# Nanobody mutations at the surface of a DUF3368 protein

The target, a DUF3368 domain-containing protein from the FCB group of bacteria: MIIIDNTVLSNFARTNHLQLLELFCRSRGLIVQAVREEFQRGINRGLFPETDLSWMNQIDITDPKEIYLSQRYRLELGNGESDSLAIAVSRNHELLTDDRKARQIGFREQIRVSGSVGVLGSLIRRSTISLLEGNRMLAEFINAGYFSPVEELDDLI

The starting nanobody: QVQLQESGGGLVQAGGSLRLSCAKSGRTESIYKAGWFRQAPGKEREFVAAIDWDGGKTNYADSVKGRFTILRDKGMNTAYLQMNSLEPEDTAVYYCAASSEKHMNPWDSDFWGQGTQVTVSS

Co-folded model of the target and the binder:
């Protein structure tokens, strides 16, 4: 299963490419309530259009281990990131996040972590989009305010 | 608690210049990123410019590159948007945003100002 935080969700939503994120997830996309609420605040601020998120199933903390992990992660992360990371670690799910601290913790906990650039790279490797299309989307993310670690995807394929 | 106060908006003729300021006040928290967004009536709020507070790395929307410059003054806890060669299409409410966390995209900022109107007349 794939847990999606607001950082990755936002990049695809702001550039009108959410359908590609849905294709990446292959019906395995999960979202926590705190992330859904963060995204809704973005809609209310006019940062995203009204957006259908029904293709993602809701998942929430159900286990004392996950409560402990989330409380520990909240010392360094926001609510949505902490809940998402706690579930991903507890249930060994893939986490989609661009949050640098969340990525570092996920790598240390040996879960699969992908950012927005990693999602684009995967879509190119699956031939869902071309390299040219992927680089255009990356430029769109950057033009919408994304601080990308790279300016192009060519070396990541 | 952090509060953002925008100033410097107003009416200007096309080709003119304005400087917007965004001063942070309230309890002291570190700012890691600051940025500007704008929203015209009936449109979505769009990214304009952002700056990484410590390193000074900047990012600009394509529509403003070469005309707008984002600056920060760490000592004053203030971000600025220098807007040159203003066009009627730049007419919008300009919002300041700031993040106290290093990871944030500019639109995920913790703090937002109330906005300042910029009107560019022909």
């Amino acid at each position: 299963m794939i847990i999606i935080d607001n950082t990755v969700l936002s990049n695809f939503a702001r550039t009108n490419h959410l359908q590609l994120l849905e294709l990446f997830c292959r019906s395995r996309g999960l979202i926590v309530q705190a992330v859904r609420e963060e995204f809704q605040r973005g809609i209310n601020r006019g940062l995203f259009p009204e957006t259908d998120l029904s293709w993602m199933n809701q998942i929430d903390i159900t286990d004392p281990k996950e409560i402990y992990l989330s409380q520990r992660y909240r010392l360094e992360l926001g609510n949505g990131e902490s809940d998402s990371l706690a579930i991903a670690v507890s249930r060994n799910h893939e986490l989609l996040t661009d949050d640098r601290k969340a990525r570092q913790i996920g790598f240390r906990e040996q879960i699969r972590v992908s950012g927005s650039v990693g999602v684009l790279g995967s879509l190119i490797r699956r031939s869902t989009i071309s390299l040219l299309e992927g680089n255009r989307m990356l430029a769109e993310f950057i033009n919408a305010g994304y601080f990308s670690p790279v300016e192009e995807l060519d070396d990541l394929i | 608690q952090v509060q953002l106060q925008e100033s410097g908006g107003g009416l200007v003729q096309a080709g003119g210049s304005l400087r917007l300021s965004c001063a942070k006040s309230g309890r002291t928290e570190s700012i890691y990123k600051a940025g500007w967004f704008r929203q015209a009536p009936g449109k979505e709020r769009e990214f304009v410019a952002a700056i990484d507070w410590d390193g000074g790395k900047t990012n600009y929307a394509d529509s403003v590159k070469g005309r707008f410059t984002i600056l920060r003054d760490k000592g004053m806890n203030t971000a600025y948007l220098q807007m040159n060669s203003l066009e009627p299409e730049d007419t919008a409410v300009y919002y300041c945003a700031a993040s106290s966390e290093k990871h944030m995209n500019p639109w995920d900022s913790d703090f937002w100002g109330q906005g300042t109107q910029v009107t560019v007349s022909s």

Numbering runs sequentially along each chain, without an antibody scheme. All structures and outcomes here come from computation rather than experiment.

The site includes a helix bearing Asn6, Ser10, Asn11 and Arg14, a stretch from Arg45 to Phe48, and a helix end and loop from Ile142 to Phe147. The nanobody meets it with its framework and binding loops (CDRs). Mutations are always in the binder, and each candidate is compared with its parent, the best design so far.

## 1. Asn59Gln, Asn105Ile, Trp107Phe

In CDR2, Asn59 hydrogen-bonds to the target backbone at Ile142 and Tyr146 and rests on Phe147. In CDR3, Asn105 grazes the target, while Trp107 lies across target residues including Arg14, Leu47, Phe48 and Tyr146.

These mutations yield a binder predicted to grip far less firmly than the parent, which stays. No reliable pose emerges. A longer amide at 59 or a smaller ring at 107 may fit poorly, but the effects cannot be separated.

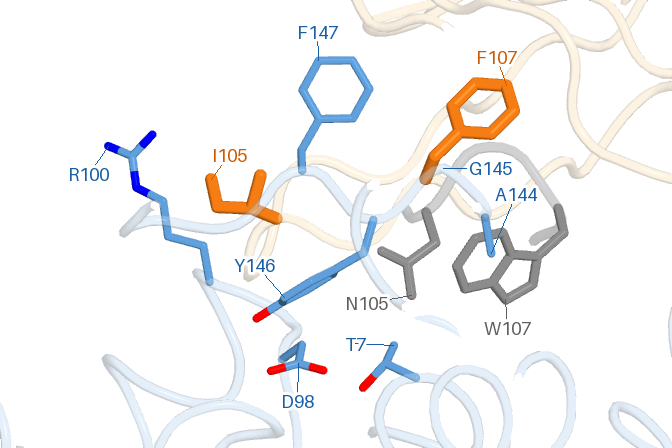
Trp107Phe and Asn105Ile overlaid on the parent's pose near target Thr7 and Ala144 to Phe147, with old side chains gray, new ones orange and target residues blue. Dashes in these pictures mark polar contacts in a single prediction; the text counts only contacts that most of the models share.

## 2. Ala50Met, Asp52Pro

In CDR2, Ala50 sits against target Phe147, which Asp52 only brushes.

Assuming the binder acquires both mutations, the complex is expected to be much less stable, so neither is kept. The model finds no convincing pose. Methionine might crowd the ring, or proline might distort the loop.

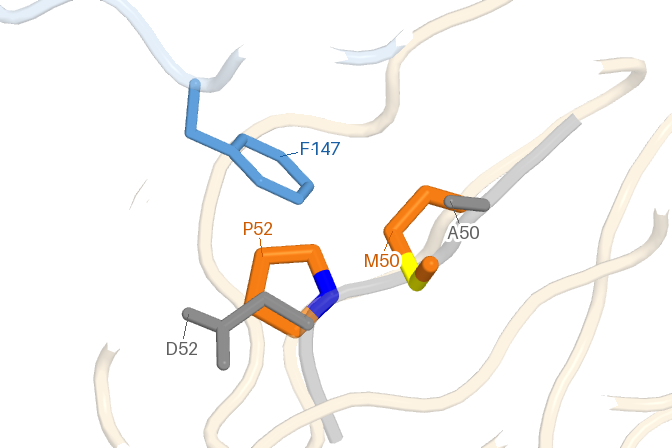
Ala50Met and Asp52Pro beside target Phe147.

## 3. Asp52Ser, Trp107Tyr, Asp108Gly

Besides marginal Asp52 and broadly packed Trp107, this candidate changes Asp108, which hydrogen-bonds to target Asn6.

The variant is predicted to bind about as well as the parent, which remains. Tyr107 keeps much of the packing and hydrogen-bonds to target Arg14 and the Ala144 backbone, while Gly108 loses the Asn6 bond. Gains and losses may cancel.

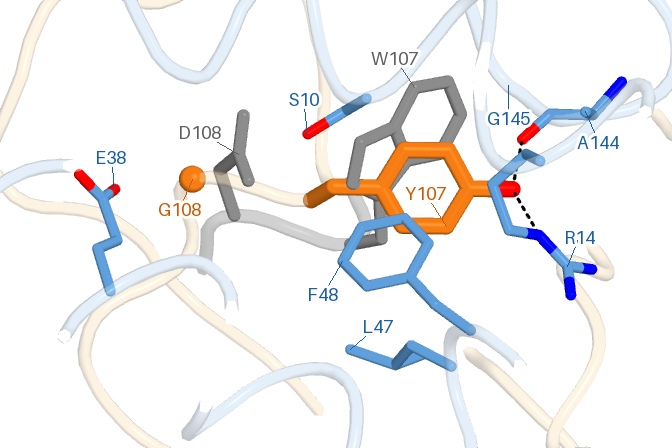
Trp107Tyr and Asp108Gly among target Ser10, Arg14, Glu38, Leu47, Phe48 and Ala144.

## 4. Asp52Ala, Ser109Asp

Asp52 skims target Phe147, and Ser109 in CDR3 skims target Arg45.

The pair yields a binder expected to grip about as firmly, and the parent stands. Asp109 forms a salt bridge with target Arg41, but binder Lys33 and Trp107 lose some packing, perhaps offsetting it.

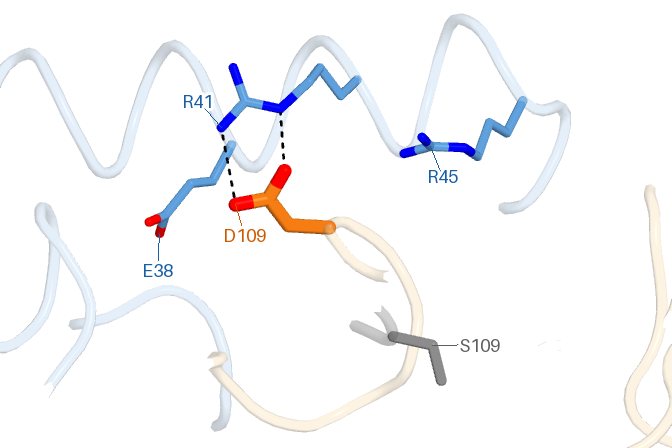
Ser109Asp near target Glu38, Arg41 and Arg45, with the parent overlaid on the new pose.

## 5. Asn59Thr, Pro106Leu

Asn59 bonds to the target loop's backbone, and Pro106 in CDR3 rests on that loop's Gly145 and Phe147.

With these mutations, the modelled complex is much less stable and has no dependable pose; both are dropped. Threonine may be too short for asparagine's hydrogen bonds, and replacing proline may loosen CDR3.

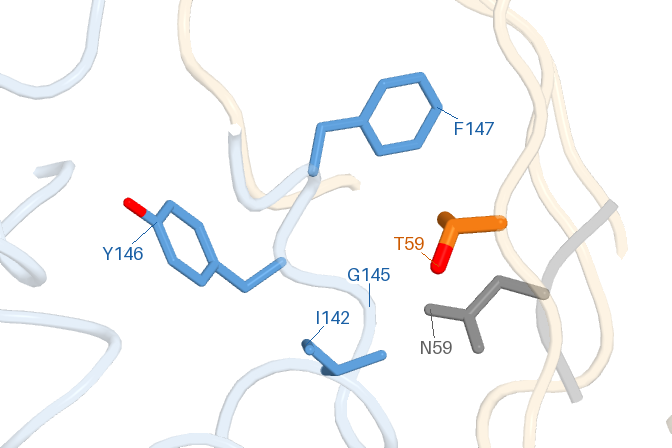
Asn59Thr beside target Ile142, Gly145, Tyr146 and Phe147.

## 6. Asn105Gln

Asn105 makes only glancing contact with target Thr7, Asn11 and Tyr146.

The variant is predicted to bind more tightly and becomes the parent. Gln105 packs against target Tyr146 and hydrogen-bonds to the Phe147 backbone. The extra methylene probably brings the same amide chemistry within reach.

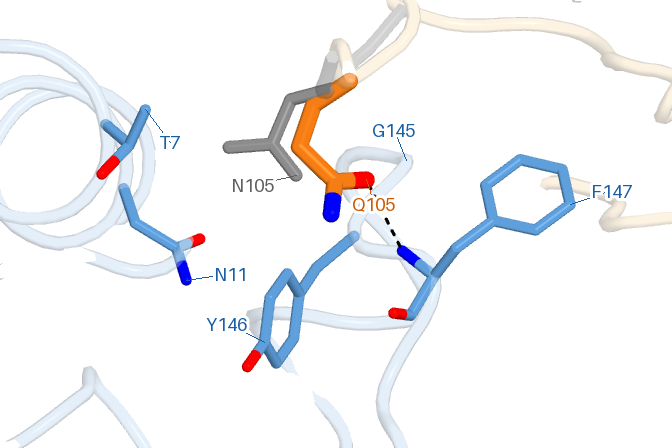
Asn105Gln among target Thr7, Asn11, Gly145, Tyr146 and Phe147.

## 7. Pro106Val, Trp107Asp

Pro106 lies on target Gly145 and Phe147. Trp107 now hydrogen-bonds to target Ser10 as well as packing widely.

This yields a binder with a far weaker predicted grip, and it is set aside. Asp107 forms a salt bridge with target Arg14, but most packing from both positions vanishes. Binder Glu101 also approaches target Glu81 and Asp99. Lost packing and repulsion between acids plausibly outweigh the bridge.

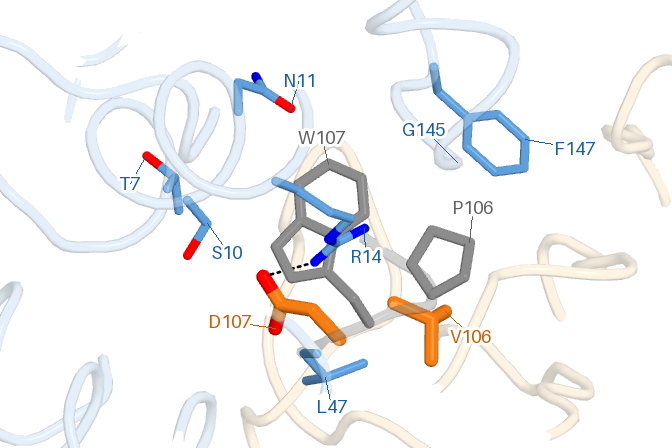
Trp107Asp and Pro106Val near target Ser10, Asn11, Arg14, Leu47, Gly145 and Phe147.

## 8. Lys102Gly, Met104Arg

Neither of these CDR3 residues has a lasting target contact.

Assuming the binder acquires both, the complex is predicted to be more stable, and they carry forward. Gly102 makes no steady contact and Arg104 just reaches target Gly78, but binder His103 gains a hydrogen bond to target Asp99. The benefit may come indirectly, through loop shape.

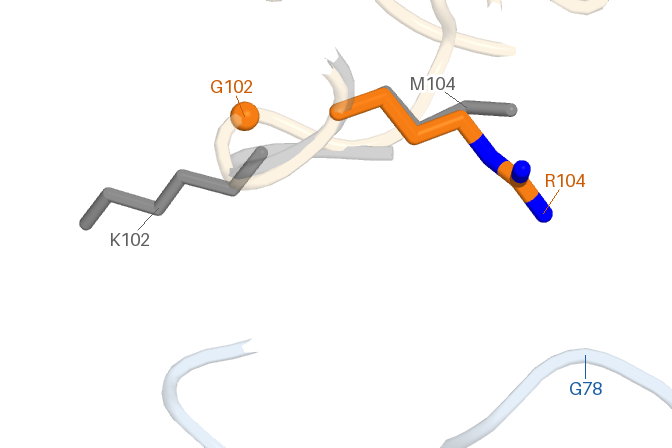
Met104Arg and Lys102Gly with target Gly78.

## 9. His103Lys, Trp107Gln, Asp108Pro

His103 bonds to target Asp99, Trp107 covers the patch around target Arg14 and Leu47, and Asp108 now sits near the like-charged target Glu81.

The variant is expected to bind more tightly and becomes the parent. The pose shifts. Lys103 forms salt bridges with target Glu81 and Asp99, and Gln107 contacts target Asn6 and Thr7. Pro108 packs against target Glu38, Gly42, Leu47 and Phe48, while binder Arg104 reaches target Tyr146. Better charge matching and proline's nonpolar ring may together compensate for the tryptophan.

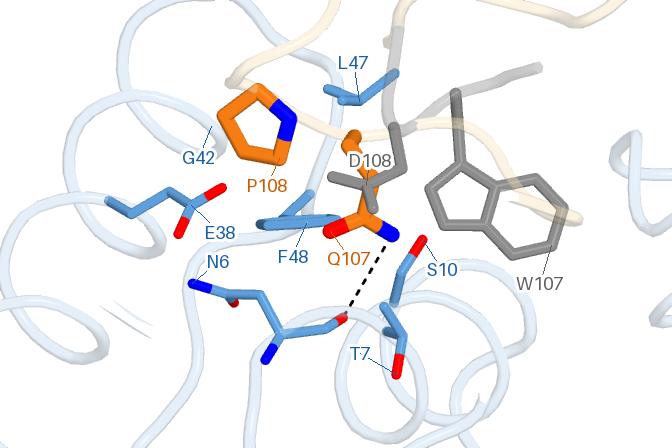
Trp107Gln and Asp108Pro near target Asn6, Thr7, Glu38, Leu47 and Phe48, with the parent overlaid on the new pose.

## 10. Lys103Asn, Pro106Leu, Gln107Tyr

Lys103 pairs with the target's acids, Pro106 touches target Ser10, Arg14 and Gly145, and Gln107 meets target Asn6 and Thr7.

The set yields a binder predicted to grip less firmly, so the parent stays. Tyr107 occupies much of tryptophan's former patch, but Asn103 cannot form salt bridges and Leu106 loses steady contact. Those losses probably outweigh the restored aromatic packing.

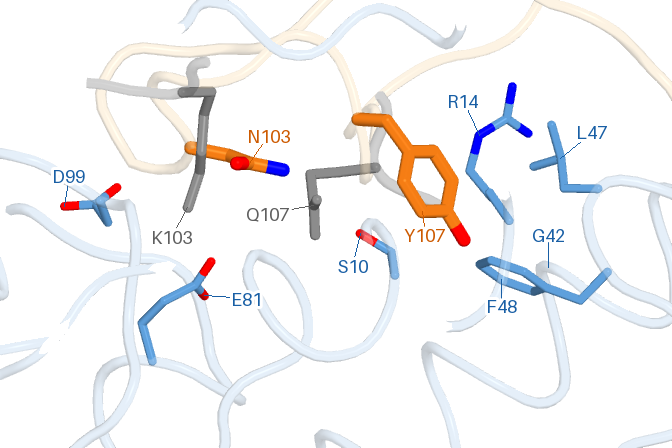
Gln107Tyr and Lys103Asn with target Ser10, Arg14, Leu47, Phe48, Glu81 and Asp99.

## 11. Asn59Lys, Gly102Pro, Pro106Thr

Asn59 holds the target's Ile142 backbone and Phe147. Gly102 and Pro106 use their own backbones to hydrogen-bond to target Arg100 and Ser10, respectively.

With these mutations, the complex is expected to be much less stable, and none is kept. No trustworthy pose appears. Moving a proline could reshape CDR3, and lysine cannot mimic asparagine's amide, but the cause is unresolved.

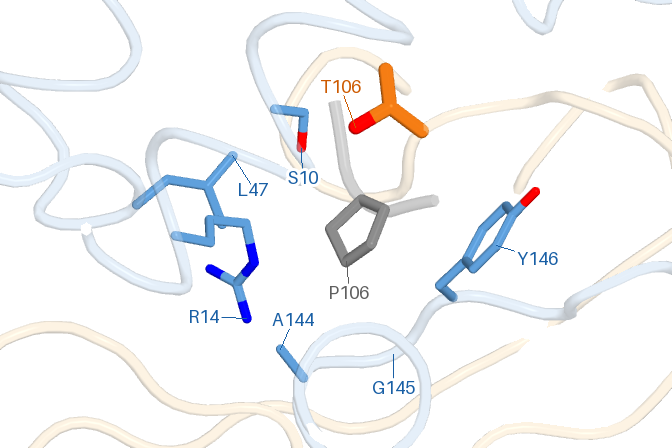
Pro106Thr overlaid on the parent's pose near target Ser10, Arg14, Gly145 and Tyr146.

## 12. Glu29Asp, Lys33Asn, Ser99Phe

In CDR1, Lys33 rests on target Phe147. Glu29, also in CDR1, and Ser99 in CDR3 have no steady contact.

The variant is predicted to bind more tightly and becomes the parent. Asp29 and Asn33 stay clear of the target, while Phe99 takes over packing on target Phe147. An aromatic partner may suit that ring better than lysine does. Framework Gln39 also gains a bond to the target's Arg45 backbone, although Lys103 loses its bridge to target Asp99.

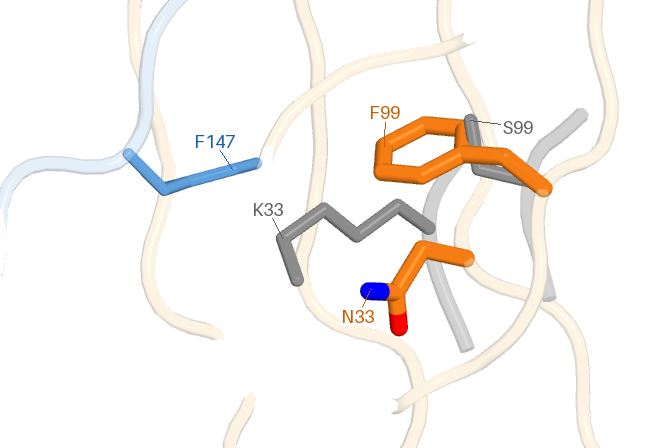
Lys33Asn and Ser99Phe beside target Phe147.

## 13. Phe99Leu

Phe99 lies against target Phe147.

This single mutation yields a binder predicted to grip far less firmly, and phenylalanine stays. Leu99 makes no lasting contact and the binder's Gln39 bond disappears, although Lys103 regains target Asp99. Hydrophobicity alone seems insufficient; the ring's reach and shape probably matter.

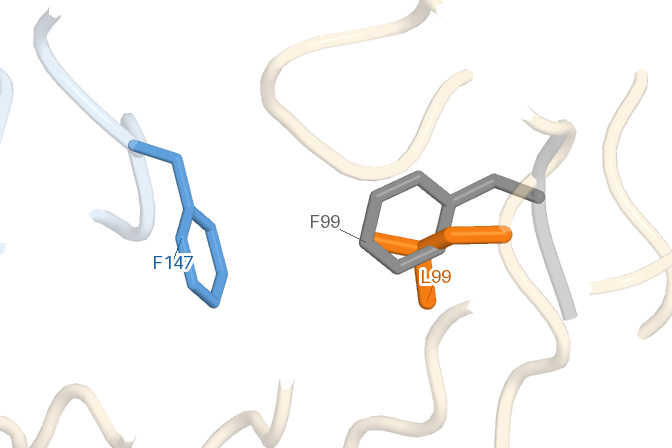
Phe99Leu beside target Phe147.

## 14. Ala50Ser, Phe99Tyr, Lys103Leu

Ala50 and Phe99 both touch target Phe147, and Lys103 pairs with target Glu81.

Assuming the binder acquires all three, the modelled complex is less stable, so the parent remains. Ser50 and Tyr99 both lose Phe147, perhaps because hydroxyls suit this nonpolar spot poorly. Leu103 packs on target Asp99 but gives up the salt bridge. A new bridge from binder Glu101 to target Arg100 apparently does not compensate.

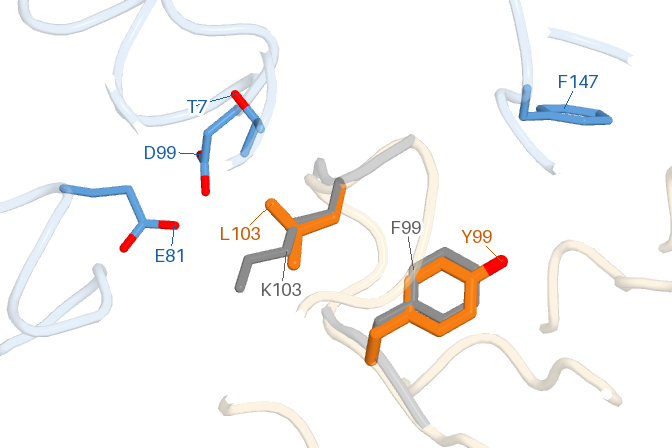
Lys103Leu and Phe99Tyr with target Thr7, Glu81, Asp99 and Phe147.

## 15. Arg104Ile

Arg104 now lies along target Tyr146, Phe147 and Pro149, hydrogen-bonding to the Phe147 backbone through both its backbone and its side chain.

The variant is expected to bind far less tightly and is discarded. Ile104 keeps the backbone pairing and touches target Asp98, but loses Pro149 and the side-chain bond. Binder Phe99 and Gln39 also lose their contacts. Arginine's length and polar tip probably help seat the whole loop.

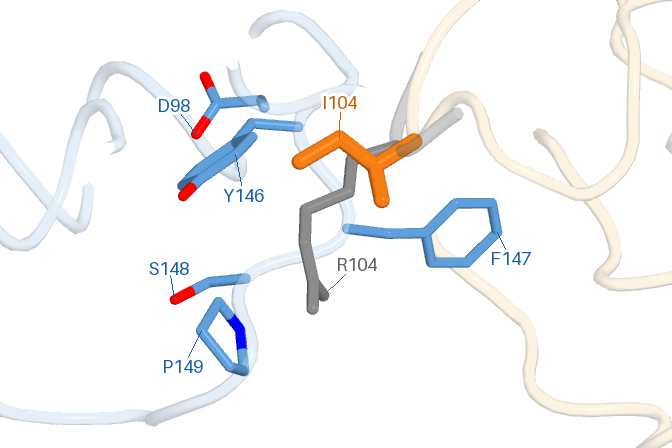
Arg104Ile among target Asp98, Tyr146, Phe147, Ser148 and Pro149.

## The resulting design

Candidate 12 is best overall, with a confidently modelled interface and far stronger predicted binding than the start. It carries Glu29Asp, Lys33Asn, Ser99Phe, Lys102Gly, His103Lys, Met104Arg, Asn105Gln, Trp107Gln and Asp108Pro.

Its sequence: QVQLQESGGGLVQAGGSLRLSCAKSGRTDSIYNAGWFRQAPGKEREFVAAIDWDGGKTNYADSVKGRFTILRDKGMNTAYLQMNSLEPEDTAVYYCAAFSEGKRQPQPSDFWGQGTQVTVSS

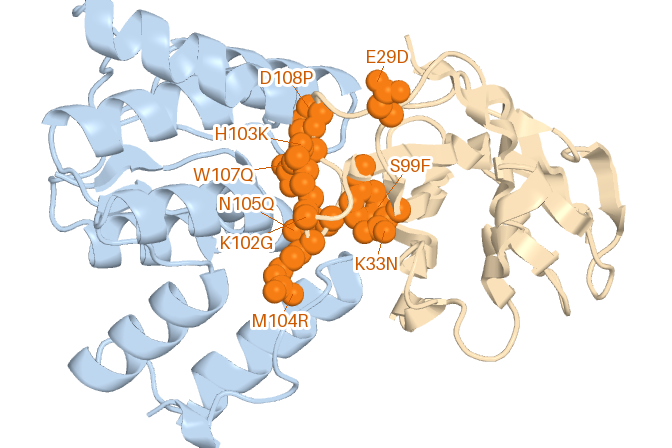
The whole complex, with the target pale blue, the binder pale orange and side chains that differ from the start as orange spheres.

## What this target wants

The predictions favor surrounding target Phe147 with binder Ala50, Asn59, Phe99 and Arg104. Single mutations give the clearest support: phenylalanine over leucine at 99, arginine over isoleucine at 104, and glutamine over asparagine at 105, beside target Tyr146.

With less certainty, since they arrived in groups, they favor glycine at 102, a positive charge at 103 facing target Glu81, glutamine at 107 by target Thr7 and Ser10, and proline at 108 against target Leu47 and Phe48. Framework Phe37, Arg45 and Trp112 also cover target Leu47, while binder Phe47 rests on target Ala144 and Gly145.

The predictions argue against placing acids near target Glu81 and Asp99, or trading broad packing for a lone salt bridge. They also favor leaving binder Ala50, Asn59 and Pro106 intact: every candidate that changed one fared worse, though none was changed alone.